# Reading a minibinder's interface with a YbaK domain protein

The starting design is an 82-residue minibinder of three helices, which lays its second and third helices against a YbaK/aminoacyl-tRNA synthetase-associated domain-containing protein from Bacteroidales. Every structure and binding outcome here is predicted rather than measured.

Target sequence: MKPEIYHTLDKLGIDYTSLEHSPIMTMEEGTMIAQKLNVTPCKNLFLVNKQKEYFLLLLSENKKLSAKSIAKQIDSSHLSFASDEDMKRLLSTTPGAVSILGLIYDNTNKVKLLIDKEIMRTDYIGCHPCENTYSLKLKTKDILDIFLPAIGHADFEEIDAD

Starting design: GLSPEEQAVLDYKQRLERIAELLEEAKKKSGEEKEDVYEKIFEIIEILREVGPPEHAPYEKEMEGLKAEYAALDAEDDDKKN

Here is the predicted structure of the unmutated complex.
Amino acid sequence: MKPEIYHTLDKLGIDYTSLEHSPIMTMEEGTMIAQKLNVTPCKNLFLVNKQKEYFLLLLSENKKLSAKSIAKQIDSSHLSFASDEDMKRLLSTTPGAVSILGLIYDNTNKVKLLIDKEIMRTDYIGCHPCENTYSLKLKTKDILDIFLPAIGHADFEEIDAD
Amino acid sequence: GLSPEEQAVLDYKQRLERIAELLEEAKKKSGEEKEDVYEKIFEIIEILREVGPPEHAPYEKEMEGLKAEYAALDAEDDDKKN
Repeated sequence: MKPEIYHTLDKLGIDYTSLEHSPIMTMEEGTMIAQKLNVTPCKNLFLVNKQKEYFLLLLSENKKLSAKSIAKQIDSSHLSFASDEDMKRLLSTTPGAVSILGLIYDNTNKVKLLIDKEIMRTDYIGCHPCENTYSLKLKTKDILDIFLPAIGHADFEEIDAD
Repeated sequence: GLSPEEQAVLDYKQRLERIAELLEEAKKKSGEEKEDVYEKIFEIIEILREVGPPEHAPYEKEMEGLKAEYAALDAEDDDKKN
């Protein structure tokens, strides 16, 4: 139900594989979907600091990055999870469907993208089109080199989740 | 046995109970030990954000309350540090 995302991918000539599935209800189900798409499972964490600066963090499912460590790396005050209201307002999504593709809706660049270096080195990223019943497979280079610049979010920051 | 949907509701409830337990634990600690408990709470909330609540889960109100309690407690400690 997010035609703008698919329209933008098509307009940019970005190939993707789409998989329809039931709503993902467990982390194990998410891992199974990633295996079907042959992508490394990826987490999307929507965070906010005391200054109401917002961040979208991408990291491998098997990594656990403390909020304290992330805050130190990006020179930020303490990080918390952004509210569901902010998620809908800034990324047009809900819990369970947070996605790097949702940055298309951040027209005023309120959300800073943070990407774990391990994700940067993958061939493919799996992500939702802001719906928890679909998962897309896209080339990491297409996201970094074509999609993000085209939507005004080329200024992302690489972080080290180790 | 439980259906996949029933298991998802149970897992959700168990995660909320764990957050509540950790919030009580954090109140009894200070410094680095308290920060370690906060990181555990953060991890569970991360999971809940990745999978979302089960459809028609009866615990949505409880989840909102626990998240608000965590945010308030975390903000108080951060203000004291800064």

On binder helix 2, Phe42 rests against the target's Leu47, Ala67 and Phe81, while Glu46 and Arg49 form salt bridges with target Lys43 and Asp84, respectively. The following loop lies against target Met25 through Met27, and helix 3 reaches the target's Lys50, His78 and Ser80. Each step edits the incumbent, the best design so far.

## Around the start of helix 3 and the middle of helix 2

The first step changes histidine 56 to phenylalanine, at a helix 3 position with no stable target contact. Predicted affinity holds about level, and the starting design stays. The variant cannot be placed reliably on the target, so the ring's contacts are unknown.

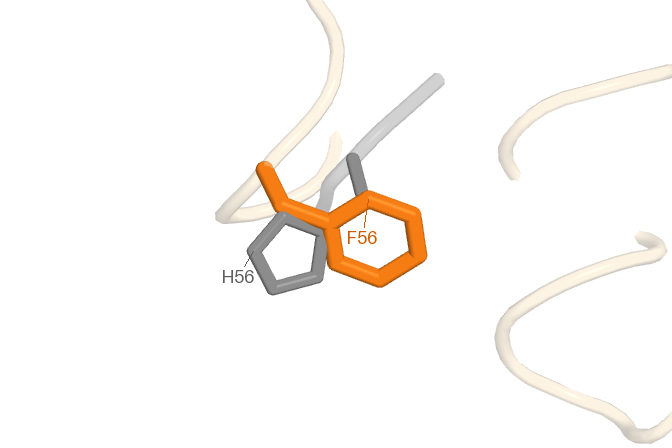
Histidine 56 to phenylalanine, with the old side chain gray and the new one orange; target residues, blue in other close-ups, are too distant to appear. These views use one predicted model apiece and draw its polar contacts as dashes; the text goes by what most predictions agree on, which may be fewer bonds.

Next, glutamate 43 to tyrosine is paired with proline 54 to asparagine. The glutamate, on helix 2, forms a salt bridge with target Lys64, and the proline, early in helix 3, grazes target Met25. The pair is expected to hurt and is dropped. No dependable pose emerges; losing either the charge pair or proline's rigidity could be responsible.

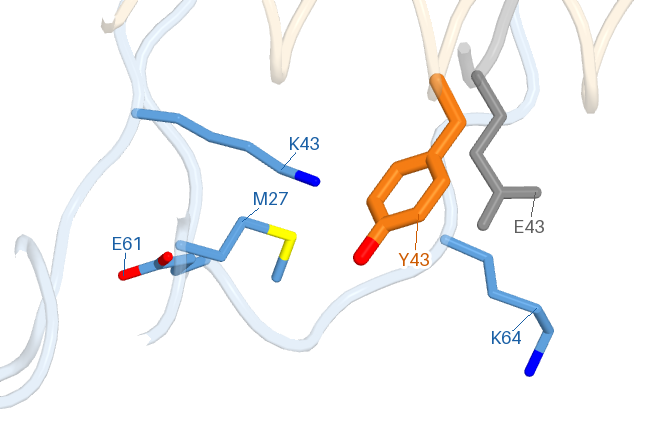
Glutamate 43 to tyrosine, near target Met27, Lys43, Glu61 and Lys64.

## Helix 3 against the target's His78 loop

Binder Asp74 hydrogen bonds with target His78 and Ser80, and this step changes aspartate 74 to leucine. Predicted affinity rises sharply, making this variant the incumbent. Leucine packs against the same two residues, while binder Glu35 gains a hydrogen bond to target His78 and binder Glu39 one to the backbone of target Ala67. Leucine probably covers this surface without the cost of stripping water from a charge.

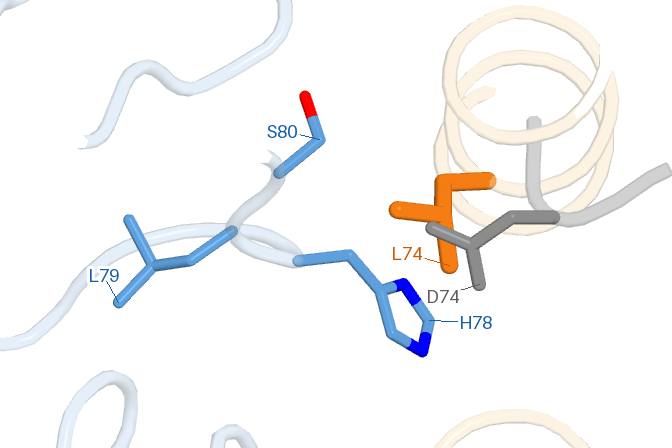
Aspartate 74 to leucine, beside target His78, Leu79 and Ser80.

## The target's methionine patch

In the binder's loop, valine 51 to leucine enlarges a residue lying against target Met25, Thr26 and Met27. The edit is predicted to be harmless, but the incumbent stands. Leucine touches the same residues, suggesting that its extra carbon finds little more to cover.

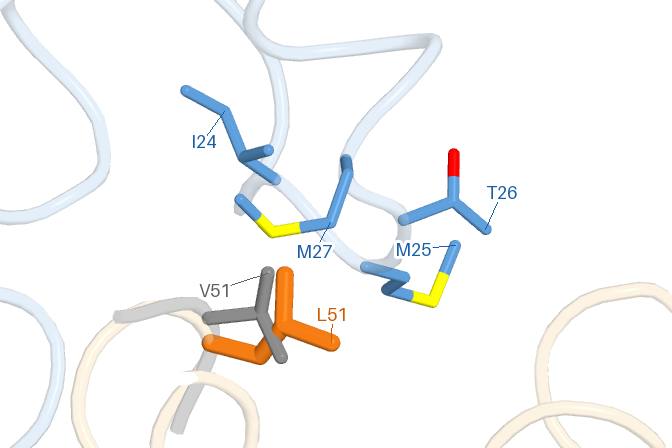
Valine 51 to leucine, with target Ile24 through Met27.

On helix 1, alanine 8 to tyrosine replaces a side chain that only brushes target Met25 and Thr26. The variant roughly ties in silico and is not kept. Tyrosine leans on Met25, but binder Val51 loses target Met27, so gain and loss may cancel.

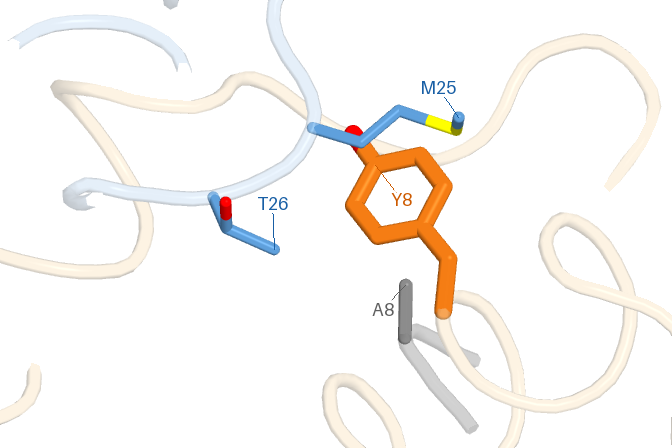
Alanine 8 to tyrosine, near target Met25 and Thr26.

The next step combines glutamate 50 to methionine on helix 2 with alanine 75 to phenylalanine on helix 3. The glutamate touches target Met27, Lys43 and Leu45, and the alanine touches target Lys50. Predicted affinity hardly moves, and neither edit is retained. Methionine keeps Met27 and Lys43, phenylalanine adds target Asn49 and Ser80, and binder Gly52 gains a backbone hydrogen bond with target Ile24. New contacts need not mean a better design.

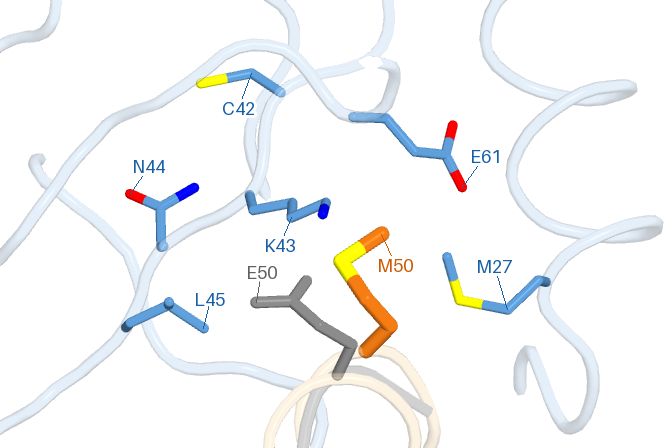
Glutamate 50 to methionine, with target residues including Met27, Lys43, Asn44 and Leu45.

## The far end of helix 3

Binder Ala71 makes only glancing contact with target Ser80. Changing alanine 71 to leucine is predicted to be harmful, so alanine stays. Leucine reaches target Val48 and Ser80, but binder Glu39 stops packing against target Ala67. The added bulk may shift how the helices sit.

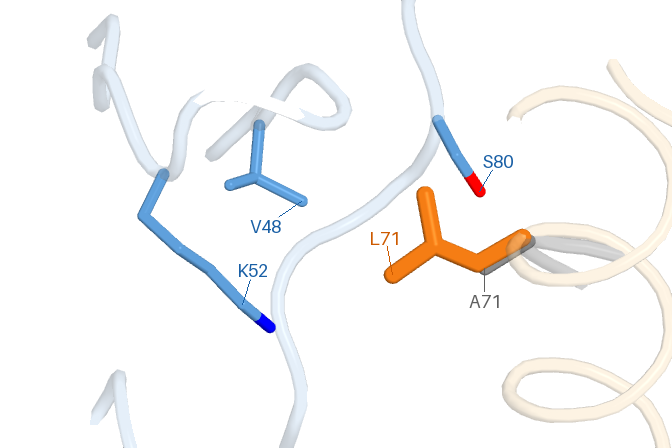
Alanine 71 to leucine, near target Val48, Lys52 and Ser80.

Glutamate 35 to arginine, on helix 2, now accompanies aspartate 78 to asparagine, on helix 3. Both old residues hydrogen bond with target His78; the aspartate also bonds to its backbone and touches target Ser77. This variant underperforms badly in silico and is discarded. Without a trustworthy pose, disruption around His78 is only a guess, and neither edit can be singled out.

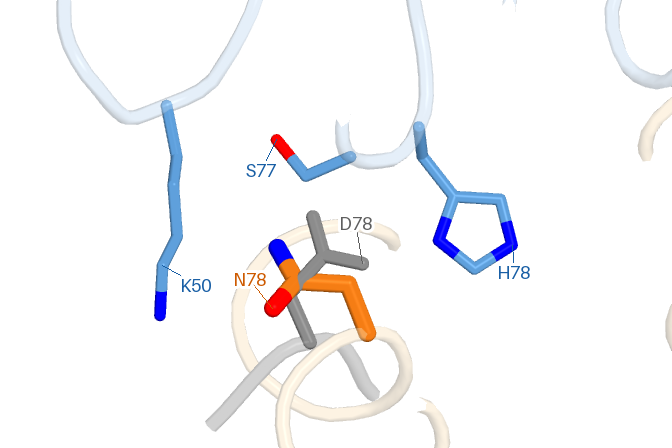
Aspartate 78 to asparagine, overlaid on the earlier design's pose, with target Lys50, Ser77 and His78.

Aspartate 78 to threonine alters that same partner of target Ser77 and His78, this time alone. Predicted affinity falls steeply, and the incumbent remains. Threonine scarcely reaches His78, and binder Glu35 stops packing against it too. The aspartate's charge and hydrogen bonding geometry probably secure this target loop.

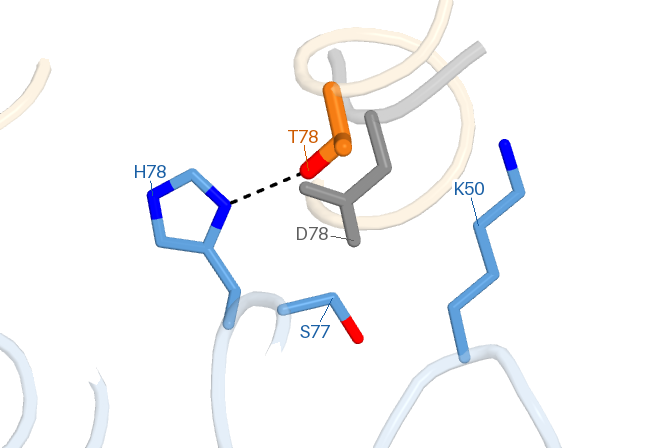
Aspartate 78 to threonine, beside target Lys50, Ser77 and His78.

Tyrosine 70 to serine replaces a binder ring that rests on target Ser80. The edit is predicted to be very damaging and is rejected. Serine makes no lasting contact, and binder Leu74 loses Ser80 amid other shifts. The ring may support the surrounding packing.

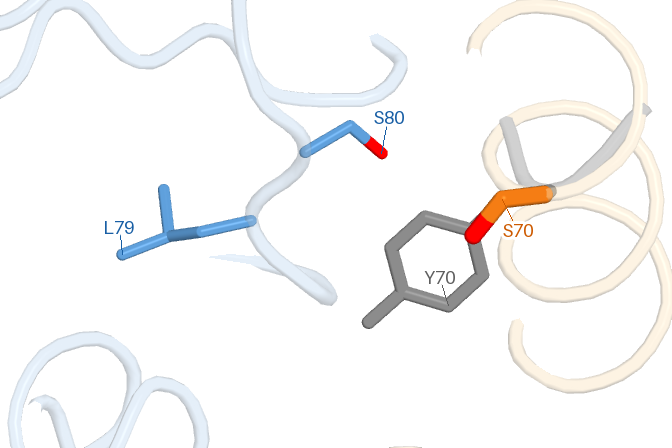
Tyrosine 70 to serine, near target Leu79 and Ser80.

Another step joins tyrosine 70 to leucine with alanine 75 to aspartate, at positions touching target Ser80 and Lys50, respectively. Together they are predicted to be tolerated, without displacing the incumbent. Aspartate still touches Lys50, while leucine, like serine, has no stable target contact. Losing the ring's contact therefore seems insufficient to explain the serine result. Hydrophobic bulk or helix stability may matter more, though the aspartate could be compensating.

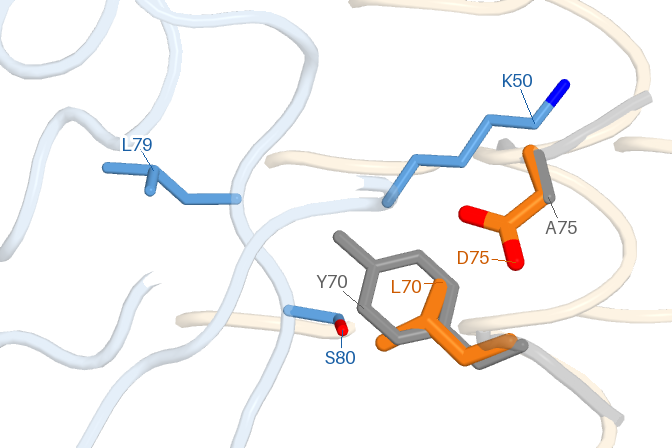
Tyrosine 70 to leucine and alanine 75 to aspartate, with target Lys50, Leu79 and Ser80.

## Helix 2 around the target's Phe81

Glutamate 46 to alanine shortens a binder residue that forms a salt bridge with target Lys43 and lies against target Leu45 and Phe81. The variant outperforms the incumbent in silico and replaces it. Alanine keeps both hydrophobic contacts, and binder Glu50 and Gly52 gain hydrogen bonds to the backbone of target Asn44 and Ile24, respectively. A small nonpolar group may let the helix settle better, outweighing the salt bridge.

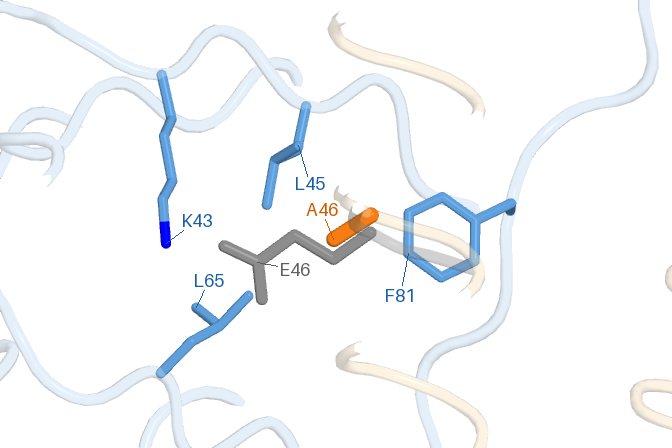
Glutamate 46 to alanine, among target Lys43, Leu45, Leu65 and Phe81.

Phenylalanine 42 to glutamate comes next, together with leucine 74 to tryptophan. The phenylalanine nestles among target Leu47, Leu65, Ala67, Leu79 and Phe81, and the leucine covers target His78 and Ser80. The combination is expected to hurt greatly and is set aside. Glutamate bonds to the Ala67 backbone but loses the target leucines, while tryptophan bonds to His78 and loses Ser80. Charge in a hydrophobic pocket is a plausible cause, although either edit could contribute.

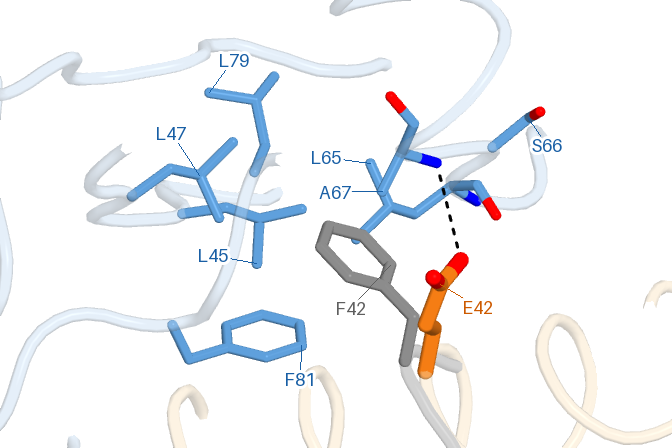
Phenylalanine 42 to glutamate, with target residues including Leu47, Leu65, Ala67, Leu79 and Phe81.

In the same pocket, phenylalanine 42 to leucine is tried alone. A large fall in predicted affinity follows, so phenylalanine stays. Leucine retains target Leu65, Ala67 and Phe81 but misses Leu47 and Leu79. The pocket apparently needs the ring's size and shape as well as its hydrophobicity.

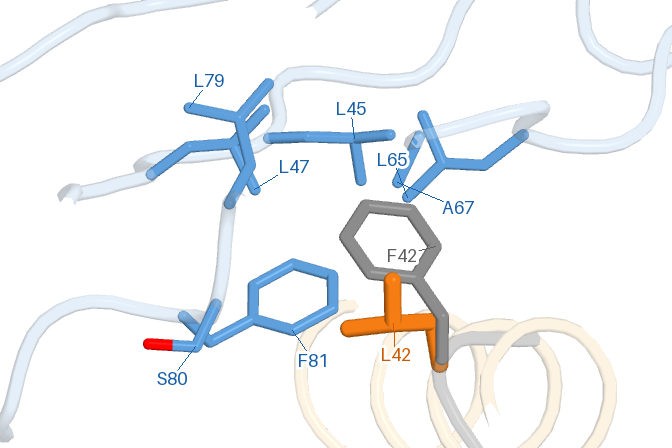
Phenylalanine 42 to leucine, with target residues including Leu47, Leu65, Leu79 and Phe81.

Arginine 49 to glutamate is then combined with histidine 56 to phenylalanine. The arginine pairs with target Asp84, touches Pro95 and shares a backbone hydrogen bond with Gly96; the histidine has no regular target partner. The pair is predicted to be advantageous and is carried forward. Glutamate keeps the backbone bond and meets target Phe81, though it sits near the like charge of Asp84. Binder Phe56, Pro53 and Glu5 now gather around target Met25. Covering that methionine may help, but Phe56 alone made little difference in the starting design, so neither edit can take sole credit.

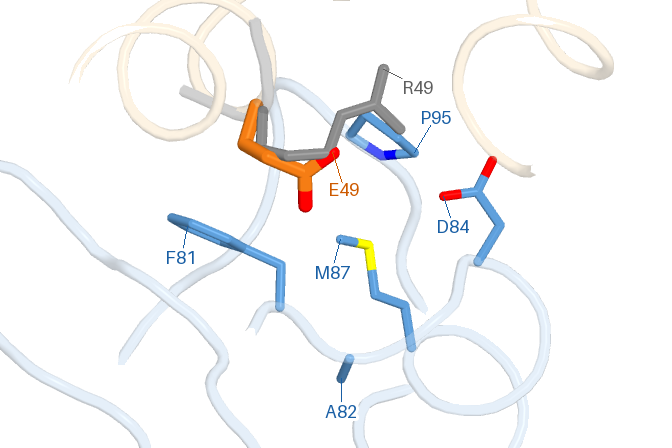
Arginine 49 to glutamate, near target Phe81, Ala82, Asp84, Met87 and Pro95.

## The interface as a whole

The best design carries Ala46, Glu49, Phe56 and Leu74, and far outperforms the start in silico, with a confidently modelled interface.

Final design: GLSPEEQAVLDYKQRLERIAELLEEAKKKSGEEKEDVYEKIFEIIAILEEVGPPEFAPYEKEMEGLKAEYAALLAEDDDKKN

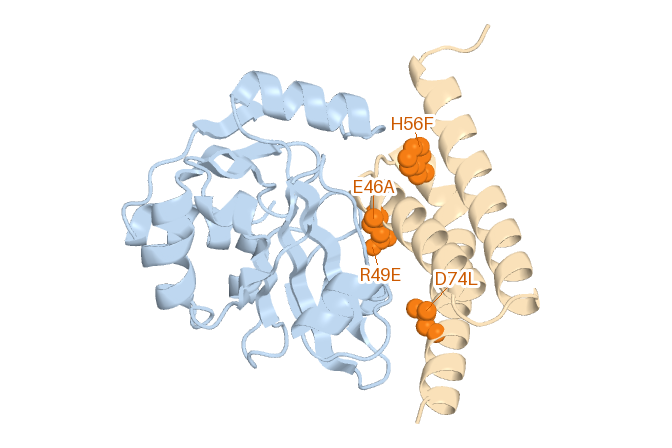
The final complex, with the target pale blue, the binder pale orange and side chains that differ from the start as orange spheres.

On binder helix 2, the predictions favor an aromatic ring at position 42 to fill the pocket beside target Phe81, and a small nonpolar residue at 46. Along the target's His78 loop, they favor leucine at binder position 74, a hydrogen bonding aspartate at 78 and probably a bulky residue at 70. Glutamate 49 and phenylalanine 56 are supported only as a pair.

The predictions argue against shrinking position 42 to leucine or 70 to serine, enlarging 71 to leucine, and replacing aspartate 78. Extra bulk at 8 or 51 offers no evident gain. Overall, they favor nonpolar side chains sized to the available space, with the hydrogen bonds to target His78 from binder positions 35 and 78 preserved.